Design review of an antibody Fv against a DUF6378 domain-containing protein

The surface covered by the binder was largely helical, with hydrophobic and aromatic side chains bordered by charged ones. The target was a DUF6378 domain-containing protein, possibly a single domain of it. Every structure and binding outcome here came from computation rather than experiment.

Target sequence: MKGNLSVESTLEERQKSYGCFEDVATVTEEIIKALKIGNYDNIPKPHKMAMYMIASKMARLVNGDFNSIDGWHDIGGYSKLIENLIGGENE

Starting Fv: VH: QVQLQESGGDLVKPGGSLRLSCAASGFTFDDYYDNWVRQAPGKGLEWLSSIFDDGDYTNYADSVKGRFTISRDNAKNSLYLQMNSLRAEDTAVYYCARLEFDFGFPEMSEYWGQGTLVTVSS VL: QSALTQPPSASGSPGQSVTISCTGTSSDGEGFLMISWYQQHPGKAPKLMIYESSYRPSGVPDRFSGSKSGNTASLTVSGLQAEDEADYFCSSDALFIYYVFGGGTKLTVL

Predicted structure:
Amino acid sequence: MKGNLSVESTLEERQKSYGCFEDVATVTEEIIKALKIGNYDNIPKPHKMAMYMIASKMARLVNGDFNSIDGWHDIGGYSKLIENLIGGENE
Amino acid sequence: QVQLQESGGDLVKPGGSLRLSCAASGFTFDDYYDNWVRQAPGKGLEWLSSIFDDGDYTNYADSVKGRFTISRDNAKNSLYLQMNSLRAEDTAVYYCARLEFDFGFPEMSEYWGQGTLVTVSS
Amino acid sequence: QSALTQPPSASGSPGQSVTISCTGTSSDGEGFLMISWYQQHPGKAPKLMIYESSYRPSGVPDRFSGSKSGNTASLTVSGLQAEDEADYFCSSDALFIYYVFGGGTKLTVL
């Protein structure tokens, strides 16, 4: 339940909103589906979120400007956050 | 839809303790995490602490680490902030906020309570 | 560790566009991720307007848009309306591990 008004109104809003971004959502969902063939559902939530954000960034790159420096920089950023989290756990 | 309501704000003396509560009502299917955020009079927002829906992965801002403890009771659908060693600079309106997200769909929703005032004064 | 810098004020006339900036100091990317924008009317709780730099939650009008380039994020309000007069805060989120808020920008509708 996405927490909005009527079902009909919500579906119309989503179609309108996602018309421009439908390909990004589709690619992201398929990447996550592939990760779920592995152990994705059972890893810790920070790791799942980082993998989700990286998948979303890849989807944006392939459906838009694959030379986006910010897109590639963000992928590195999400990876670094998990690296730091693992390092902090060993302290 | 989720509704959040804070309670427990009060006037306390420096060095004292106070426990804030945040009651959640409504229904949630998505994953979520809860936050405490405060706003001193006339100032901006300051994040304090967060906790995931299963009670794992708590985090604290440096300004409150060691003095404040976030917790939740999922049976009561409630979030808590235990505040110890209170200082004058802890005077603020305290908000609870819930961020809901779906790992398989690019959509987020966020809900905020109305806030509860904590005043720390001699 | 990152600080977020916003201009203290911005203004525009009804129907115009206004852009509010949010600048971080991190060069590695990890301190300027998951940029969100919040609107706060006086006496009310903040409301999420933009998340992950450019996405709008359900119910937020499309005249609110966000972007990010390098260490600067921008919130643009087009078709400015009287009810848009509020404080606006950006935030940076490290995968829900910690948050930083900007100091806020007071938007005035002339």

Binder residues carry HC (heavy chain) or LC (light chain), and unprefixed residues are the target's. Numbering is sequential along each chain. Each design was built on the best so far, called the reference.

At the start, LC Leu33 and LC Leu95 lay against Tyr78 and Leu81, HC Phe103 and LC Phe96 met Met49, and HC Asp31 and HC Asp53 formed salt bridges with Lys45.

Design 1, with LC Ser27Thr and LC Ala94Val, was predicted to bind on par with the reference. LC position 27 stayed off the target, while valine at LC 94 touched Leu81 just as alanine had. The extra bulk found no new partner, and neither mutation was kept.

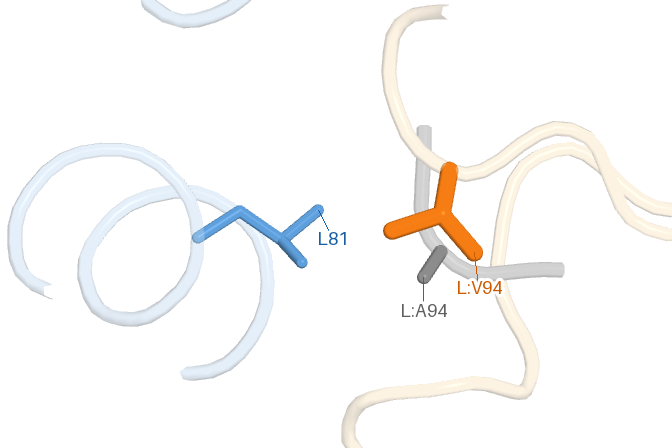
LC Ala94Val beside Leu81, with the old side chain in gray, the new one in orange and target residues in blue. Dashes in these pictures mark polar contacts in a single prediction; some don't hold up in repeat predictions, and the text doesn't count them.

In design 2, HC Phe52Trp, HC Phe101Ile, LC Leu33Ala and LC Glu52Leu made the modelled binding worse. No reliable pose emerged, so the new contacts were unknown. Alanine may have been too small to replace LC Leu33 against Tyr78 and Leu81, and leucine could not reproduce the salt bridge from LC Glu52 to Lys57 or its hydrogen bond to Tyr78.

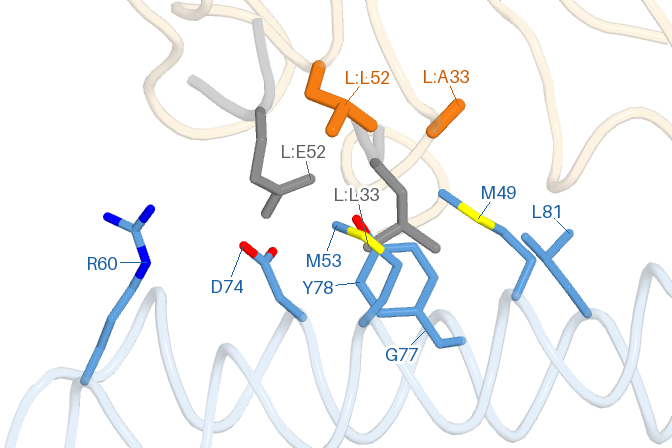
LC Glu52Leu and LC Leu33Ala, with Met53, Arg60, Tyr78 and Leu81 among the target residues drawn.

Design 3 carried HC Phe101Tyr and LC Tyr55Phe and outperformed the reference in predicted binding. Without its hydroxyl, the CDR-L2 ring gave up a hydrogen bond to Arg60 and settled against Tyr18. HC position 101 only grazed the target, at Met53 instead of Met49. The binder repositioned, bringing HC Tyr33 and HC Phe52 onto Met49 and HC Phe103 onto Met53, although some contacts elsewhere lapsed. Better burial of the methionines may have helped. Both mutations entered the reference.

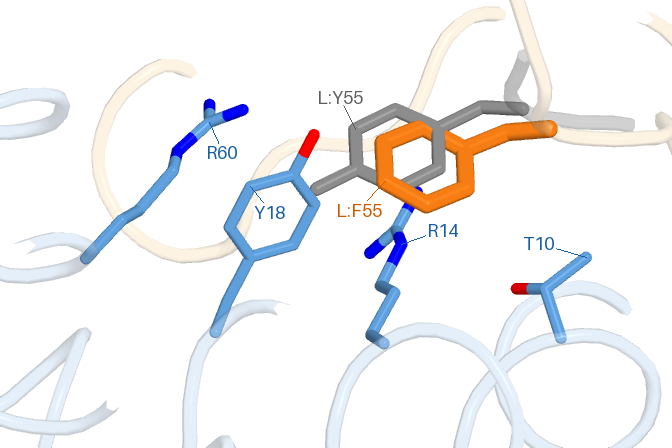
LC Tyr55Phe near Arg14, Tyr18 and Arg60, with the old binder overlaid on the new pose.

Design 4, with LC Glu30Gln and LC Ile97Asn, was expected to bind about as well as the reference. The glutamate had rested against Lys80 and Leu81 and hydrogen-bonded to Asn84, whereas glutamine only brushed Asn84. LC position 97 lost its faint contacts. A shift in pose restored the HC Asp31 salt bridge to Lys45 and returned LC Leu33 to Leu81, perhaps compensating. The reference stood.

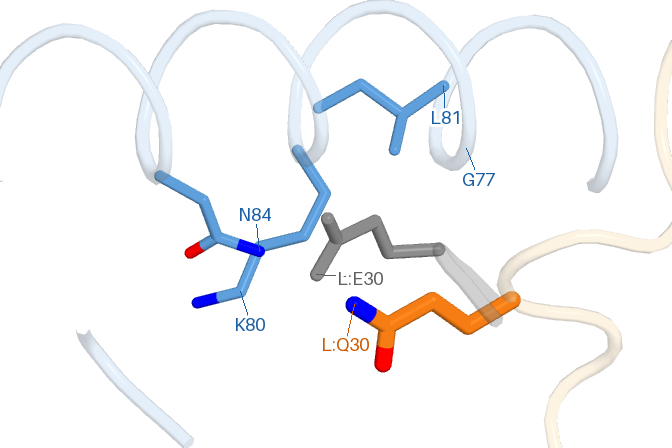
LC Glu30Gln with Gly77, Lys80, Leu81 and Asn84.

In design 5, HC Phe52Leu, LC Phe32Pro, LC Tyr51Asn and LC Ser58Asp made predicted binding far worse. The CDR-H2 phenylalanine had spanned Lys45, Pro46 and Met49, but leucine reached only Lys45. The three LC positions had little or no target contact, so any harm from them was probably indirect, through loop shape or support. The contacts did not fully explain so large a drop.

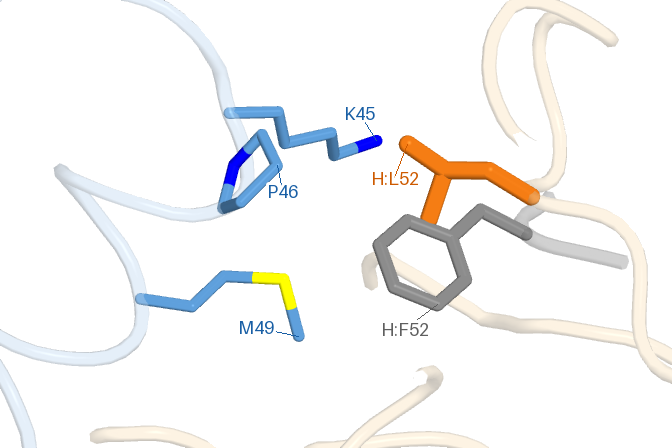
HC Phe52Leu with Lys45, Pro46 and Met49.

Design 6 carried HC Tyr101Asp and LC Leu95Ile and underperformed the reference in modelled binding. Isoleucine kept the CDR-L3 leucine's partners, Met49, Ala50, Tyr78 and Leu81. Aspartate lost the light touch on Met53, and HC Tyr33 left Met49. A carboxylate may have suited these nonpolar surroundings poorly, though isoleucine's different branching could also have mattered.

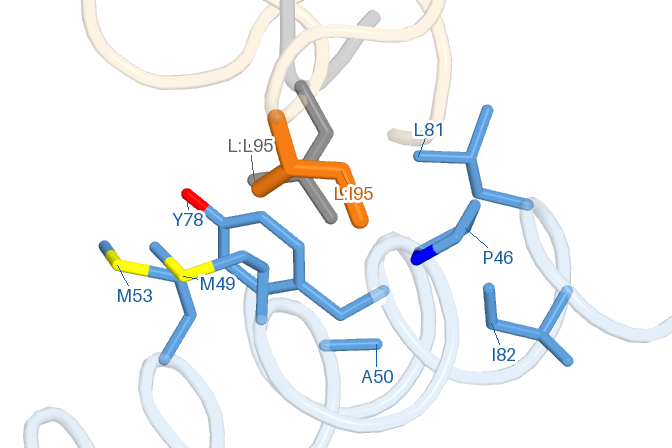
LC Leu95Ile among target residues including Met49, Ala50, Tyr78 and Leu81.

Design 7, with HC Phe52Trp, HC Tyr101Phe, LC Gly29Val and LC Tyr99Thr, was predicted to bind more strongly than the reference. Where glycine had skimmed His73 and Gly77, the CDR-L1 valine nestled against both and reached Lys80. A glycine in a target helix leaves room for a neighbour's side chain, and valine plausibly filled it. In the adjusted pose HC Phe101 lay against Met49, HC Trp52 retained only Lys45, and LC Thr99 remained off the target. No single mutation could be credited, and all four passed into the reference.

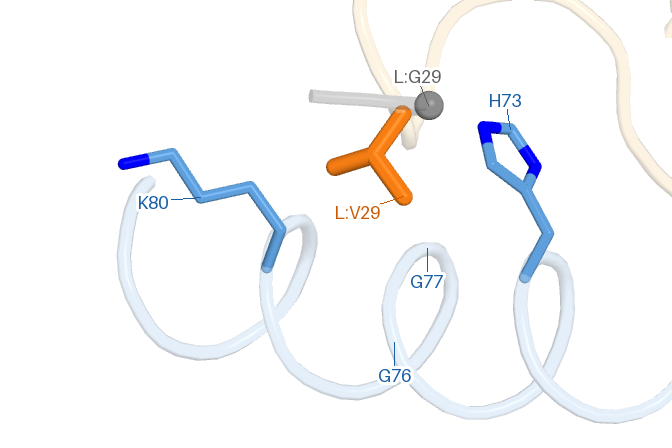
LC Gly29Val with His73, Gly76, Gly77 and Lys80.

In design 8, HC Phe105Tyr, LC Met34Tyr, LC Tyr51Phe and LC Arg56Lys left predicted binding about the same. LC Tyr34 kept the contact with Met53 and exchanged packing against Tyr78 for a hydrogen bond involving the backbone. HC position 105 and LC position 51 stayed marginal. LC Arg56 had sat near the like-charged Arg14 and lysine did not, but no net benefit appeared. The set was dropped.

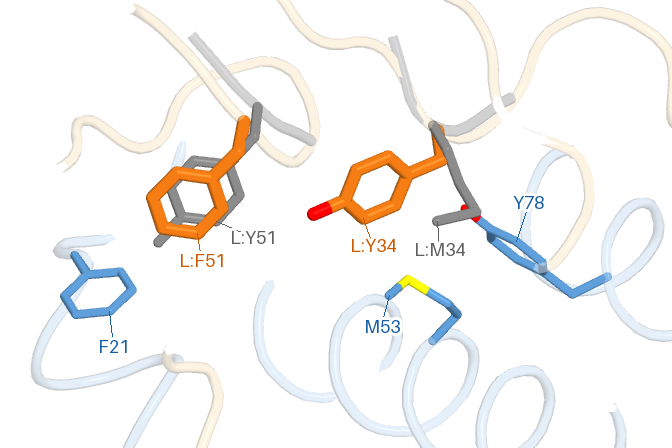
LC Met34Tyr and LC Tyr51Phe with Phe21, Met53 and Tyr78.

Design 9 carried HC Pro106Phe, LC Asp28Glu, LC Leu33Pro and LC Phe55Leu and fell far below the reference in predicted binding. The CDR-H3 proline had fitted against Phe21 and Ala25, with a backbone hydrogen bond to Tyr52; phenylalanine leaned on Val24 and Tyr52 instead. LC Pro33 no longer reached Leu81, LC Leu55 traded Phe21 and Arg60 for Tyr18, and LC Glu28 touched nothing. LC Val29 also came away from His73 and Gly77. Removing one proline and adding another may have distorted both loops.

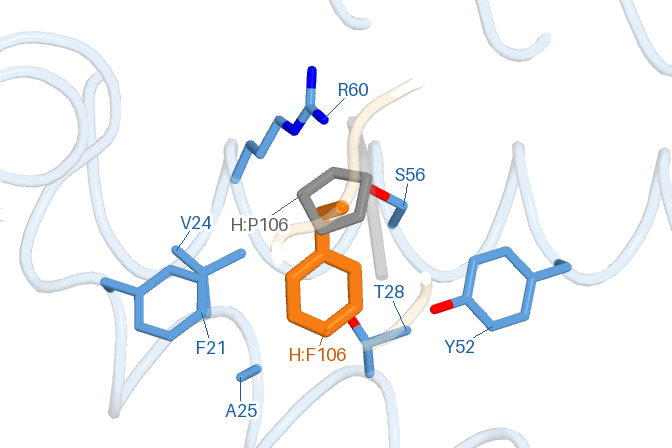
HC Pro106Phe near Phe21, Val24, Ala25 and Tyr52, with the old binder overlaid on the new pose.

Design 10, with HC Leu99Thr and LC Ala94Lys, was expected to match the reference in binding. HC position 99 was off the target either way. Lysine met Leu81, presumably through its aliphatic stem, and formed no salt bridge. As in design 1, LC position 94 appeared tolerant. The reference was unchanged.

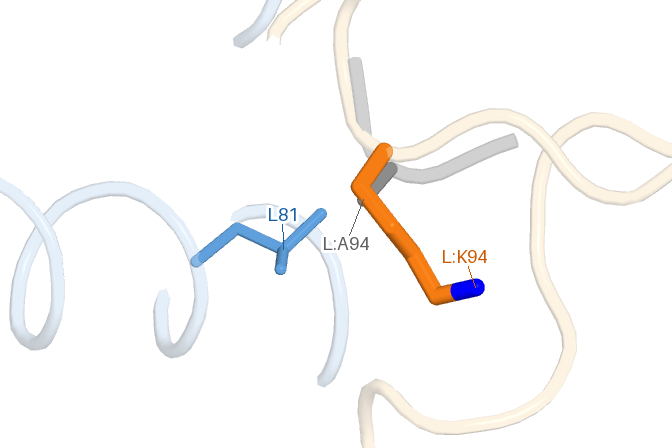
LC Ala94Lys beside Leu81.

In design 11, HC Glu107Arg and HC Met108Gln made no real difference to modelled binding. The charge reversal fell at a position without lasting target contact, and glutamine lost only the methionine's glancing contacts with Tyr52 and Met53. This end of CDR-H3 seemed to contribute little directly, and neither mutation was retained.

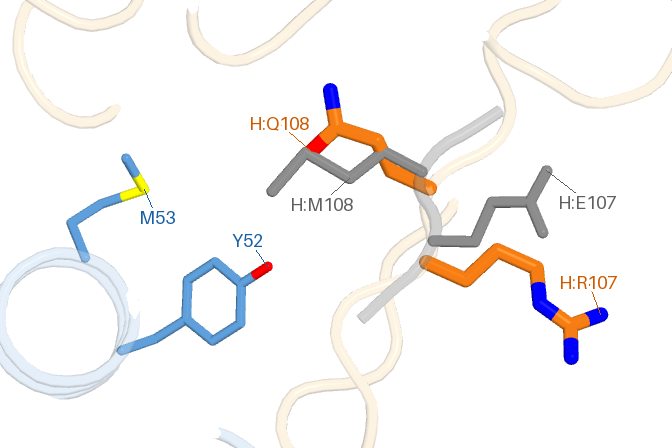
HC Glu107Arg and HC Met108Gln with Tyr52 and Met53.

Design 12 carried HC Asp54Lys, HC Phe101Trp, HC Phe103Tyr and LC Phe55Tyr and underperformed the reference in predicted binding. HC Trp101 extended to Tyr52 and Met53, but HC Tyr103 lost Tyr40 and Met49 while gaining a backbone hydrogen bond with Tyr52. LC Tyr55 hydrogen-bonded to Arg60 and left Phe21. HC Lys54 lost a faint contact with Lys45, and the changed pose drew HC Tyr57 off Pro44 and Pro46. The new hydrogen bonds apparently did not repay the lost packing.

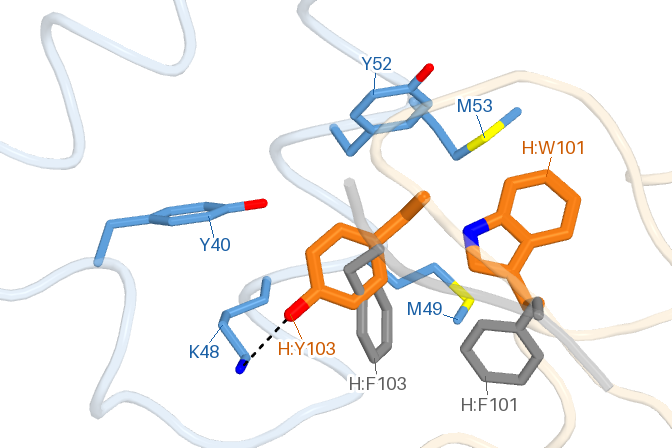
HC Phe103Tyr and HC Phe101Trp near Tyr40, Lys48, Met49 and Tyr52, with the old binder overlaid on the new pose.

Design 13, with HC Phe101Trp and LC Leu33Phe, was predicted to bind far more weakly than the reference. Both larger side chains kept their predecessors' partners, Met49 for the first and Asp74, Gly77, Tyr78 and Leu81 for the second. However, LC Val29 lost His73 and Gly77, and LC Glu30 lost Gly77. The phenyl ring may have wedged CDR-L1 away from the helix, although the tryptophan could not be cleared.

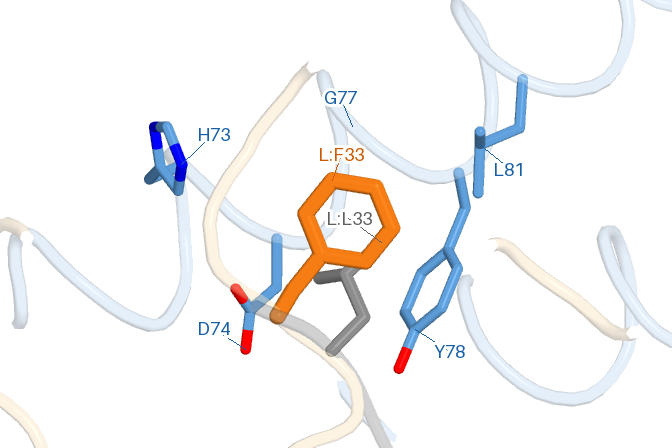
LC Leu33Phe with His73, Asp74, Gly77, Tyr78 and Leu81.

In design 14, HC Asp53Tyr, LC Phe32Trp, LC Phe55Leu and LC Phe96Ile made computed binding worse. HC Tyr53 forfeited the salt bridge to Lys45, and as the binder moved HC Asp31 lost its own, though HC Asp56 formed one. LC Leu55 left Phe21 and Arg60 for Arg14. LC Trp32 stayed peripheral, and LC Ile96 kept Met49 while adding Pro46. Poorer charge pairing and the missing CDR-L2 ring were plausible causes.

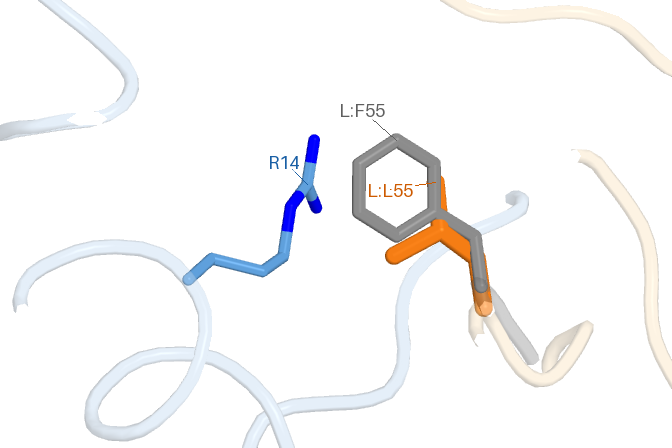
LC Phe55Leu beside Arg14, with the old binder overlaid on the new pose.

Design 15 carried HC Trp52Thr, HC Phe103Glu, LC Glu52Tyr and LC Phe55Asp and trailed the reference in predicted binding. HC Glu103 paired with Lys36 but sat near the like-charged Asp41 and abandoned Tyr40, Lys48, Met49 and Tyr52. LC Asp55 paired with Arg60 but lost Phe21. HC Thr52 scarcely reached Lys45, and LC Tyr52 lost hydrogen bonds to Ser56 and Arg60. Exposed salt bridges seemed a poor exchange for aromatic packing.

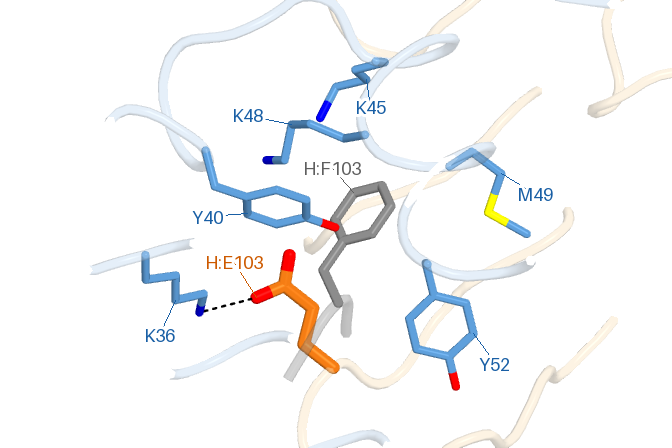
HC Phe103Glu among target residues including Lys36, Tyr40, Lys48, Met49 and Tyr52.

Design 16, with HC Tyr33Leu and LC Ala94Lys, was predicted to bind more strongly than the reference. Neither residue at HC position 33 held a target contact, and LC Lys94 again met Leu81. Elsewhere, HC Asp54 gained a salt bridge to Lys45, LC Met34 reached Met49, and HC Phe101 took over Tyr52 from HC Phe103. Since the lysine had brought no gain in design 10, the smaller CDR-H1 residue may have let its neighbours settle, but it was never tested alone. Both mutations were kept.

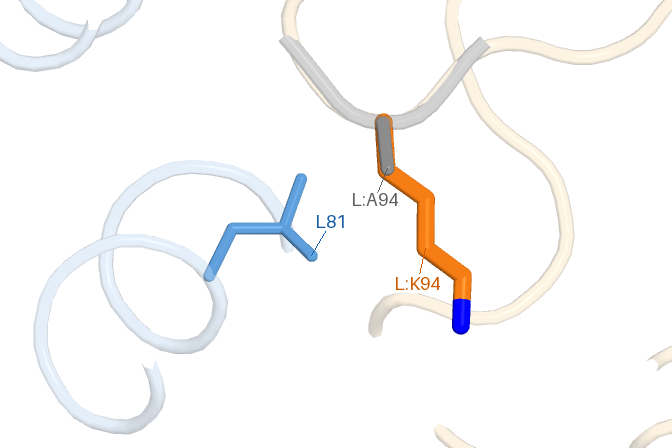
LC Ala94Lys next to Leu81.

Design 16 was the best overall, with a confidently modelled interface and far better predicted binding than the start. It differed by HC Tyr33Leu, HC Phe52Trp, LC Gly29Val, LC Tyr55Phe, LC Ala94Lys and LC Tyr99Thr.

Final Fv: VH: QVQLQESGGDLVKPGGSLRLSCAASGFTFDDYLDNWVRQAPGKGLEWLSSIWDDGDYTNYADSVKGRFTISRDNAKNSLYLQMNSLRAEDTAVYYCARLEFDFGFPEMSEYWGQGTLVTVSS VL: QSALTQPPSASGSPGQSVTISCTGTSSDVEGFLMISWYQQHPGKAPKLMIYESSFRPSGVPDRFSGSKSGNTASLTVSGLQAEDEADYFCSSDKLFIYTVFGGGTKLTVL

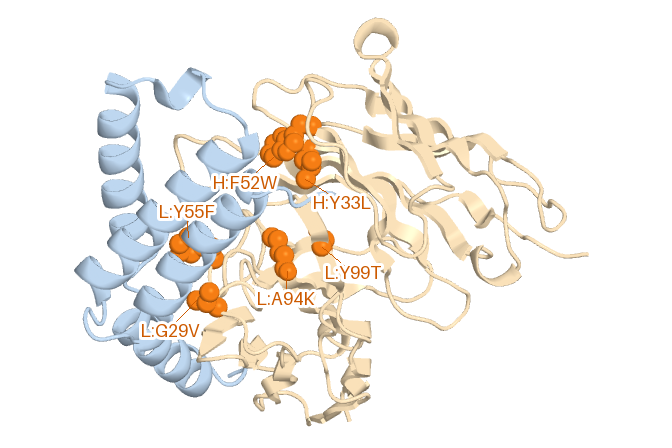
The final complex, with the target in pale blue, the binder in pale orange and side chains that differ from the start as orange spheres.

Although mutations were always tested in groups, the predictions favored well-fitted hydrophobic packing with polar contacts around it. Around Met49, that meant phenylalanine at HC 103 and phenylalanine or tyrosine at HC 101. Along the helix bearing Gly77, Tyr78 and Leu81, it meant valine at LC 29 and leucine at LC 33 and LC 95. Near Phe21, it meant phenylalanine at LC 55 and proline at HC 106. Lys45 was best served by an aromatic ring at HC 52 and aspartates at HC 53 and HC 54, and Ser56 and Arg60 by glutamate at LC 52. LC 94, HC 107 and HC 108 appeared tolerant. The changes to avoid, all found in designs predicted to bind more weakly, were resizing LC Leu33, putting tryptophan at HC 101, shrinking the ring at HC 52 or LC 55, and trading aromatic packing for a hydrogen bond or salt bridge.